# Fitting a minibinder to an NlpC/P60 domain-containing protein

How can a small helical protein cover a surface that mixes aromatic rings, charged side chains and glycine-containing loops? Rings call for close packing, while polar groups taken out of water need new partners. Here the surface belongs to an NlpC/P60 domain-containing protein, and the binder has 66 residues.

Target sequence: MTARDSRLHAFRPDLADARLQGEVTAERFVAGRPARISASVADVRKAPRPDSGLNTQLLFGDEVVVFEETEGFAWLQAERDGYVGYVSSGDLAPRGAEPTHVVTALRSFVYPGPDMKSPRNGQLSIGSQVTVTGFAETRGTRYGLLPSGEAVVLQHLAPLGAKSDDFVAVAERLIDTPYLWGGFSAFGIDCSGLVQLSMRMTGRKVLRDSDMQEASLGTPVDAGAEFSQLRRGDLVFWKGHVAIMTDGENMIHANGHTMTVAREGLRQAIDRIGYLYGGPTSFRRP

Starting binder: GTEEARRRHEFDVQFSQLISIAKEAKANGDLETLKRAVAEAREAIEKYKDVIYAELAYKVVDKVES

The two are predicted to dock like this:
């Protein structure tokens, strides 16, 4: 009998997802309620408190299933990657019309109407999903109109289903994004979040944490003598860290040294971070 | 992440900054700043030695000081 990872299966001693009945022990089982993220970026925490540690984040338009909502927090599971945790109830809304577009710019703004000279109402990260119900043009700039009448610059969007051909190019666009432990947006991101978000833009489903990615993402690669067999798109794992090769010698990662997404030579990185992580534990080709 | 991973991140930020300060001080001939940064870096290693490879971290400090 294999222990279930509570980061990916919704169960507690008192409450569990009904789909786990017969597989875990809990006092109650519930089917859960569908919801959608309505905040720009929603924090997913280990406990139902605002000072609890950040495990991951969800983006505007992400879909979830809520199993319990108590004292301002929802215990839920994200539908895209299965991640379980606590999200502020204020970050949720009922699911309305289906999303039609994805944000492909790194960052974009939400305006009260189709006019970039208006004060902004909010912002969106790359990977967010919106429902565009109409279009408008003001002074040569085209906008997608949201159900609320708010507007997003249309050039910052693509139809849902559009996919980048190269996740490494997406990761390279995120250079200088600040490091955020548990972060998953163009406003702040961590090492495994960079892998997950960049691959999201290619249409690929990727698990959230680096240990999950090391266990499941792509196929093992023998790096060869002096790492000669590595190429653009290969992943390098350490215990608790991951990087993306940008070519045969160089990599990109979100890291604590620069506190940003940054480029670094692979051998330079191995020498620099050995005191933190030891040597690489594996190499994988997505 | 785990509490171990969180503490490792705290060390990474703190230690990297101290090493950068020490390298700059050495290049500028600022011996007082170099001594202080090196001492603080060694103190950080001791505080976090349960979540890092302390022997390797000490080698980094020794190289900068020499």
């Amino acid at each position: 009998m294999t222990a279930r990872d509570s980061r990916l299966h919704a169960f507690r001693p008192d409450l569990a997802d009904a789909r786990l009945q017969g597989e875990v022990t809990a006092e109650r089982f519930v089917a859960g309620r569908p919801a959608r993220i309505s905040a720009s970026v929603a924090d997913v925490r280990k406990a139902p408190r605002p000072d609890s540690g950040l495990n991951t984040q969800l983006l505007f338009g992400d879909e979830v299933v809520v199993f319990e909502e108590t004292e301002g927090f929802a215990w839920l599971q994200a539908e895209r990657d299965g991640y379980v945790g606590y999200v502020s109830s204020g970050d949720l809304a009922p699911r309305g019309a289906e999303p039609t577009h994805v944000v492909t710019a790194l960052r974009s703004f939400v305006y009260p109407g189709p006019d970039m000279k208006s004060p902004r109402n909010g912002q969106l990260s790359i990977g967010s999903q919106v429902t565009v119900t109409g279009f408008a043009e003001t002074r040569g700039t085209r906008y997608g109109l949201l159900p609320s009448g708010e507007a997003v610059v249309l050039q910052h969007l693509a139809p849902l289903g559009a996919k980048s051909d190269d996740f490494v190019a997406v990761a390279e666009r995120l250079i200088d994004t600040p490091y955020l432990w548990g972060g998953f947006s163009a406003f702040g991101i961590d090492c495994s979040g960079l892998v997950q978000l960049s691959m999201r833009m290619t249409g690929r489903k990727v698990l959230r944490d680096s240990d999950m990615q090391e266990a499941s993402l792509g196929t093992p690669v023998d790096a060869g003598a002096e790492f000669s067999q590595l190429r653009r798109g290969d992943l390098v794992f350490w215990k608790g860290h991951v990087a993306i090769m940008t070519d045969g010698e160089n990599m990109i990662h979100a890291n604590g040294h620069t506190m940003t997404v940054a480029r670094e030579g692979l051998r330079q990185a191995i020498d620099r971070i050995g005191y933190l992580y030891g040597g690489p534990t594996s190499f994988r080709r997505p | 992440g785990t509490e171990e991973a969180r503490r490792r991140h705290e060390f990474d930020v703190q230690f990297s900054q101290l090493i950068s300060i020490a390298k700059e001080a050495k290049a500028n001939g600022d011996l007082e700043t170099l001594k202080r940064a090196v001492a603080e870096a060694r103190e950080a290693i001791e505080k976090y030695k349960d979540v890092i490879y302390a022997e390797l971290a000490y080698k980094v400090v020794d190289k900068v000081e020499s």

All structures and binding effects below are model predictions rather than experimental findings. Each candidate is made from, and compared with, the reference: the best design so far, initially the starting binder.

## Candidate 1

Q: What does R8Y/F11Q do in the binder's first helix?

A: The pair is computed to be unfavorable, so the reference stays. Neither design can be placed reliably on the target, leaving no contacts to explain the difference.

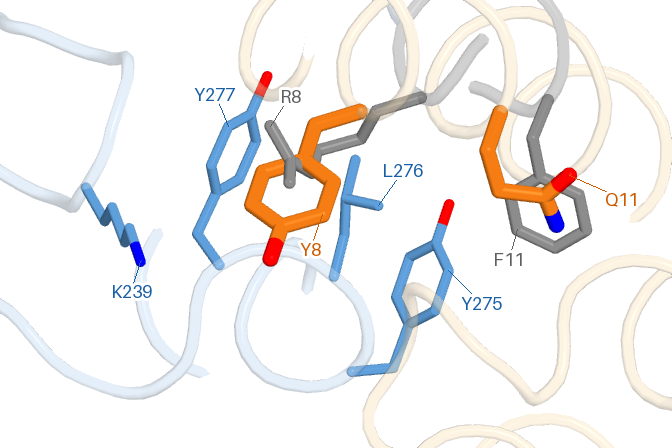
R8Y/F11Q, with old side chains gray, new ones orange, and target Lys239, Tyr275, Leu276 and Tyr277 blue. Only one of the repeated predictions is pictured each time, with dashes for its possible hydrogen bonds; the text counts only contacts that most of the models share.

## Candidate 2

Q: D12E/Y53I lengthens an acid in helix 1 and replaces a loop aromatic. What follows?

A: This is computed to be strongly favorable and becomes the reference. A defined pose emerges, in which binder Glu12 forms a salt bridge with target Arg272, hydrogen-bonds to the backbone of Gly256 and Hi​s257, and rests against Gly256 and Leu276. Binder Ile53 lies against target Tyr275, their backbones hydrogen-bonded. Glutamate's extra methylene plausibly brings several partners within reach, though neither substitution is tested alone.

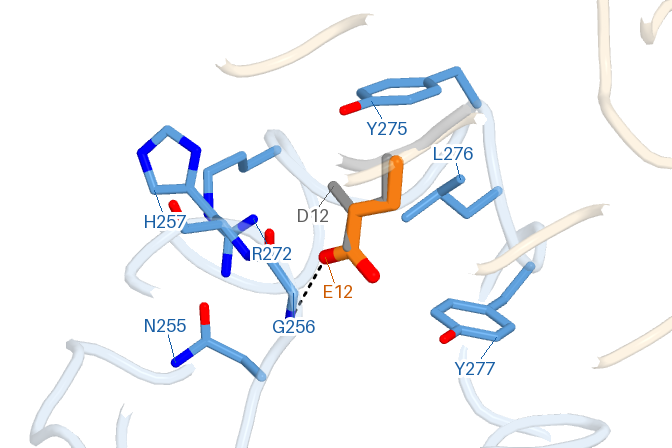
D12E beside target Gly256, His257, Arg272 and Leu276.

## Candidate 3

Q: How does E12D/A57F, shortening the acid and enlarging a helix 3 residue, fare?

A: It is computed to be strongly unfavorable and is dropped. No dependable pose remains. Aspartate may reach too little, or phenylalanine may not fit where binder Ala57 meets target Tyr275.

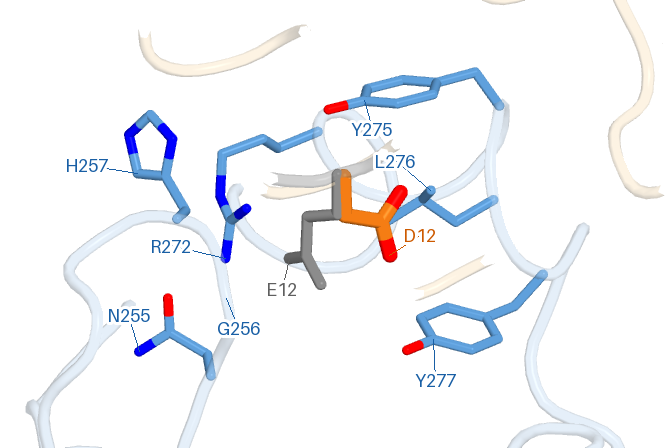
E12D laid onto the reference pose, near target Gly256, His257 and Arg272.

## Candidate 4

Q: What happens when F11V/E12D shrinks two neighbors?

A: The computed effect is strongly unfavorable, and the reference stands. Binder Asp12 keeps the salt bridge to target Arg272 and the hydrogen bond to Gly256, but loses the one to His257, suggesting that charge alone is insufficient. Binder Val11 only grazes target Tyr275, which Phe11 packed against. Both losses may contribute, despite a closer contact between binder Ile52 and that tyrosine.

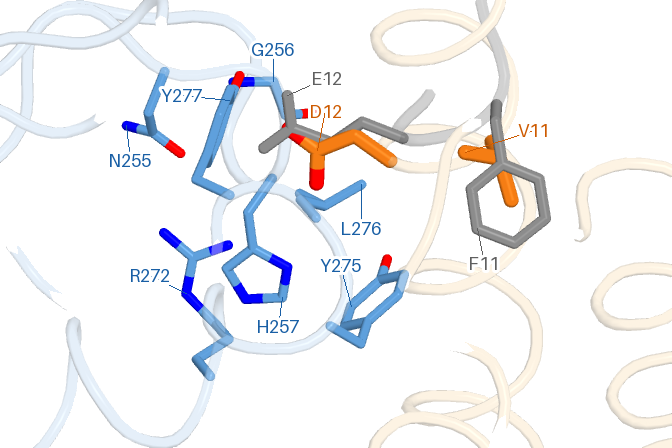
F11V/E12D with target Gly256, His257, Arg272 and Tyr275.

## Candidate 5

Q: What is the effect of H9I/F11Y in helix 1?

A: It is computed to be unfavorable and is not kept. Binder Ile9 meets target Tyr179 and Trp181 as histidine did, and binder Tyr11 still meets target Tyr275. Binder Val13 even gains contact with target Gly256, so the contacts do not explain the decline.

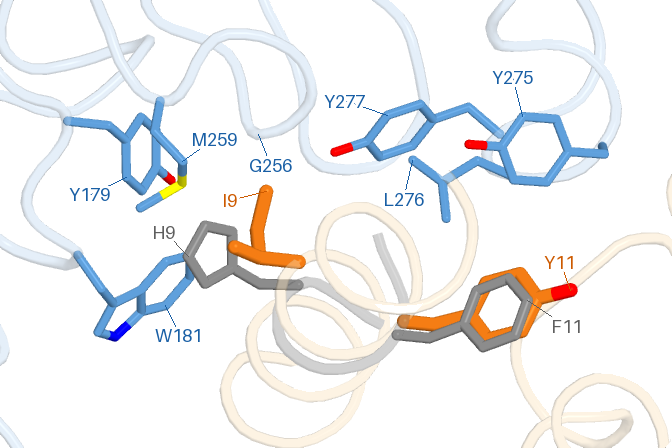
H9I/F11Y with target Tyr179, Trp181 and Tyr275.

## Candidate 6

Q: A5F/I52W adds rings to helix 1 and the loop. How does it compare?

A: Computed to be strongly unfavorable, it is set aside. In the reference, binder Ala5 sits against target Trp181, while binder Ile52 brushes target Tyr275 and Leu276. The candidate has no reliable placement, so crowding is only a possible cause.

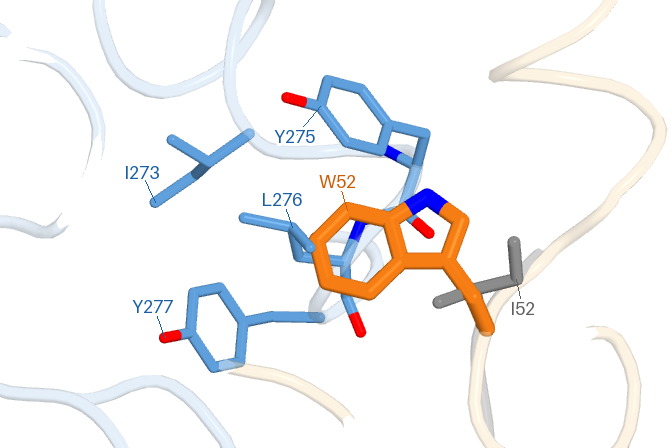
I52W laid onto the reference pose, near target Tyr275 and Leu276.

## Candidate 7

Q: What comes of E12H/A57I?

A: The pair is computed to be strongly unfavorable, leaving the reference unchanged. The pose becomes uncertain. Histidine lacks the negative charge that binder Glu12 offers target Arg272, and branched isoleucine may need more room than binder Ala57 has beside target Tyr275.

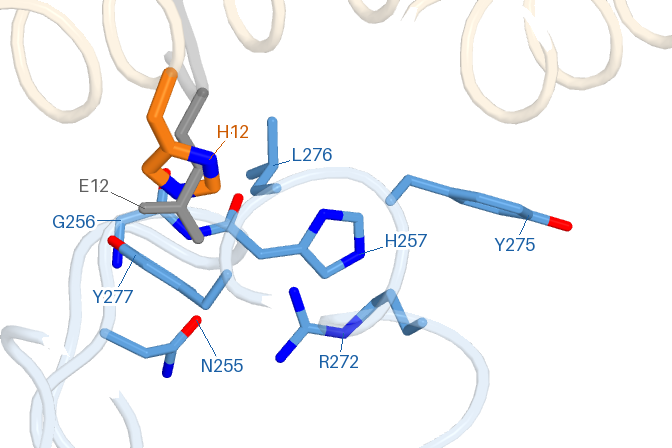
E12H with target Gly256, His257 and Arg272.

## Candidate 8

Q: How does the binder respond to I52W/L56W, in the loop and helix 3?

A: The computed response is strongly unfavorable, and neither substitution is kept. Binder Leu56 had rested on target Gly274 and Tyr275, but now no clear pose is found. Both candidates bearing Trp52 lose their pose, which casts suspicion on it without isolating it.

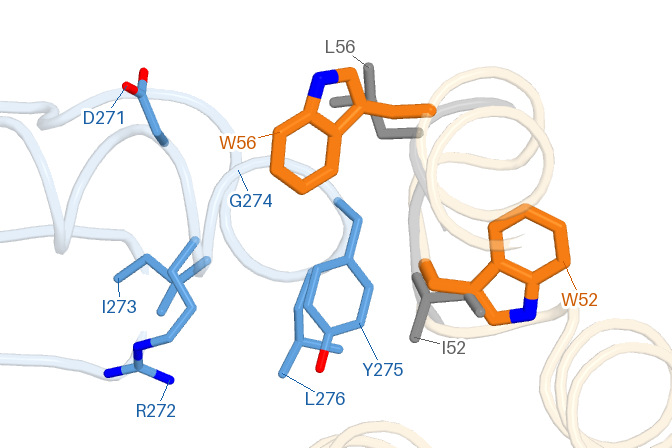
I52W/L56W with target Gly274, Tyr275 and Leu276.

## Candidate 9

Q: R6Y/H9F places tyrosine and phenylalanine a helical turn apart. What results?

A: This is computed to be favorable and is the new reference. Binder Tyr6 takes over arginine's contact with target Trp181. Binder Phe9 retains target Tyr179 and Trp181 and also reaches Gly256 and Met259. Broader nonpolar packing may outweigh the hydrogen bond lost between binder Glu12 and target Gly256.

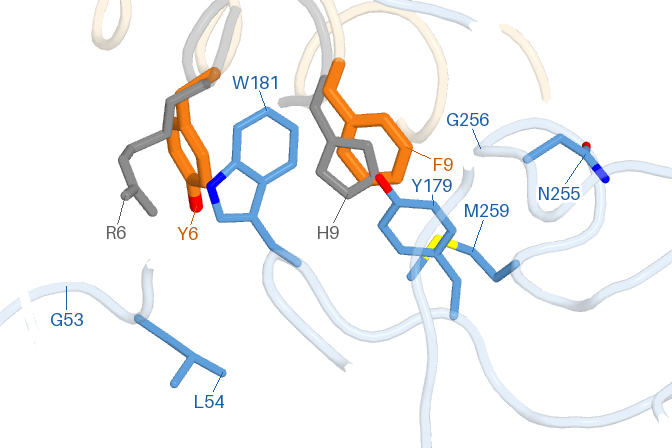
R6Y/H9F with target Tyr179, Trp181, Gly256 and Met259.

## Candidate 10

Q: What does I53Q/L56M do in the loop and helix 3?

A: It is computed to be roughly neutral, so the reference remains. Binder Gln53 preserves the packing and backbone hydrogen bond with target Tyr275, consistent with a bond that needs no particular side chain. Binder Met56 adds contact with target Gly274, while binder Arg8 loses its hydrogen bond to target Leu276. These shifts may cancel.

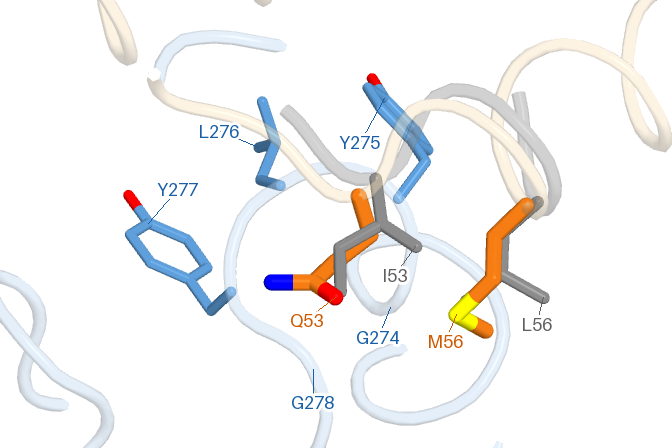
I53Q/L56M with target Gly274, Tyr275 and Leu276.

## Candidate 11

Q: A5D/Y6F adds a charge and removes a hydroxyl in helix 1. What is the outcome?

A: The change is computed to be favorable, and both substitutions carry forward. Binder Phe6 stays against target Trp181, while binder Asp5 touches it less than alanine did. No new contact accounts for the gain. Aspartate near a helix's amino terminus can stabilize the helix, but that is conjecture here.

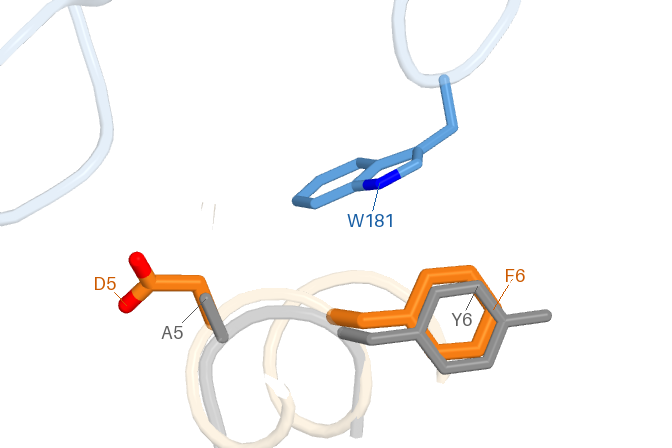
A5D/Y6F beside target Trp181.

## Candidate 12

Q: What if D5W/R8F trades two charges for rings?

A: The trade is computed to be strongly unfavorable and is discarded. Binder Trp5 finds target Asp211, Lys239 and Gly240, perhaps shielding charged groups from water at a cost. Binder Phe8 still lies against target Leu276 and Tyr277 but cannot supply arginine's hydrogen bond to the Leu276 backbone.

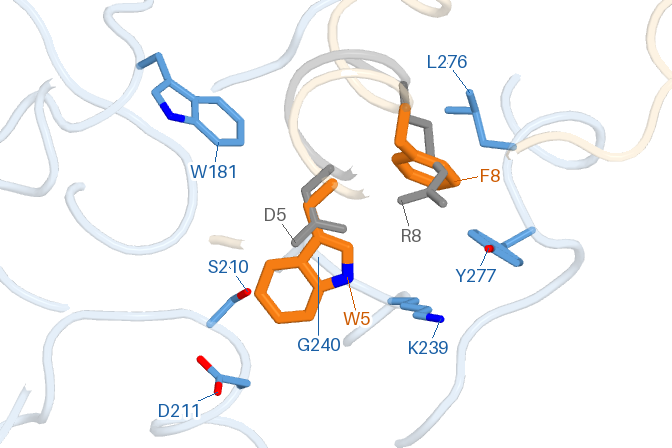
D5W/R8F with target Trp181, Asp211, Lys239, Leu276 and Tyr277.

## Candidate 13

Q: How does R8I/V13F compare with the reference?

A: It is computed to be strongly unfavorable and goes no further. Binder Ile8 keeps the packing but lacks the hydrogen bond to target Leu276. Binder Phe13 retains target Met259 and loses Gly256. Gains elsewhere, including a salt bridge from binder Glu4 to target Lys239, apparently do not compensate.

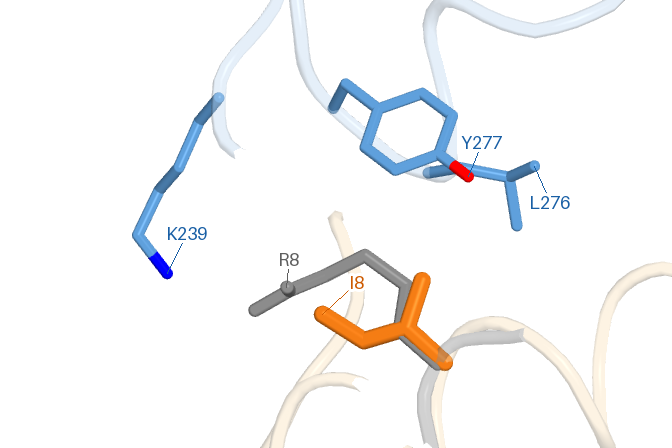
R8I with target Lys239, Leu276 and Tyr277.

## Candidate 14

Q: What follows from E12H/V13T?

A: A strongly unfavorable effect is computed, so the reference holds. There, binder Glu12 hydrogen-bonds to the backbone of both target Gly256 and His257. Binder His12 loses those bonds and exchanges the salt bridge to target Arg272 for a hydrogen bond. Since binder Thr13 keeps valine's contacts, losing the carboxylate is the likelier cause.

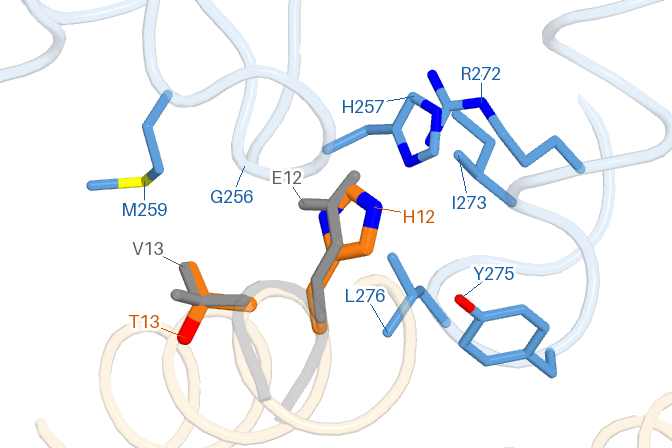
E12H/V13T with target Gly256, His257, Met259 and Arg272.

## Candidate 15

Q: F9H/V60I restores histidine in helix 1 and enlarges a helix 3 side chain. How does it fare?

A: The pair is computed to be favorable and is adopted. Binder Ile60 settles against target Tyr275, which valine scarcely reached. Binder His9 keeps target Tyr179 and Trp181 but gives up Gly256 and Met259, while binder Glu12 gains packing with target His257. Phenylalanine's extra contacts thus seem dispensable, although each substitution's share is unknown.

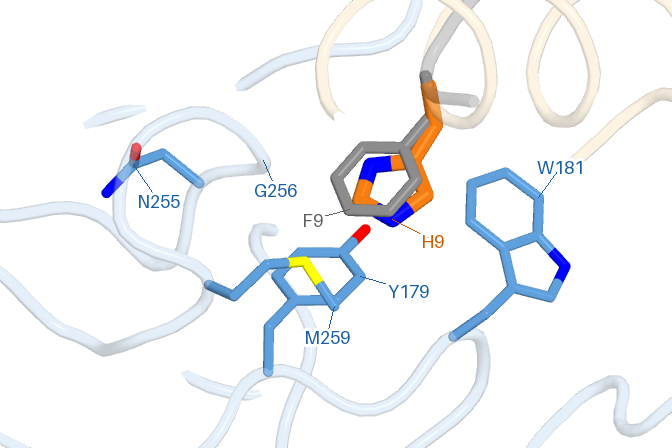
F9H with target Tyr179, Trp181, Gly256 and Met259.

## What this target wants from a binder

Candidate 15 is the best design overall, computed to be far more favorable than the start, from which it differs by A5D/R6F/D12E/Y53I/V60I.

Final binder: GTEEDFRRHEFEVQFSQLISIAKEAKANGDLETLKRAVAEAREAIEKYKDVIIAELAYKIVDKVES

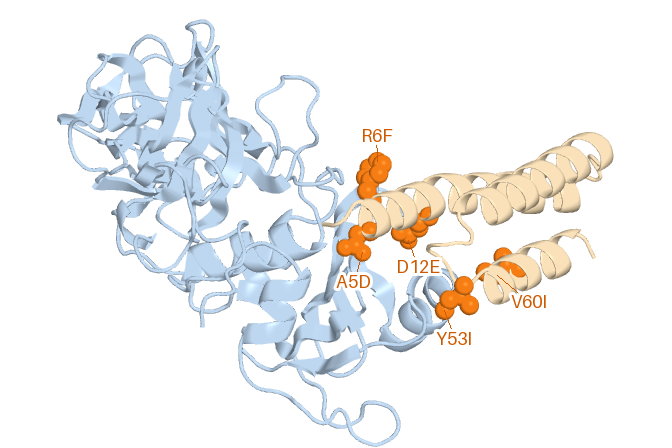
The final complex, with the target pale blue, the binder pale orange and side chains that differ from the start as orange spheres.

The predictions favor glutamate at binder position 12, linking target Arg272 to the backbone of Gly256 and His257. Nearby, binder Arg8 hydrogen-bonds to the backbone of target Leu276, and binder Ser16 to target His257.

They also favor surrounding target Tyr275 with nonpolar side chains: binder Phe11, Phe15, Ile53, Leu56, Ala57 and Ile60, with position 53 adding a backbone hydrogen bond. Rings suit the other aromatic patch, where binder Phe6 meets target Trp181 and binder His9 meets both Tyr179 and Trp181. Compact binder Val13 covers target Gly256 and Met259.

The predictions discourage shortening or neutralizing binder Glu12, making Arg8 nonpolar, replacing Phe11, adding bulk at positions 52 and 57, and placing large rings at position 5. Because the substitutions come in pairs, each warning is an inference from a recurring pattern.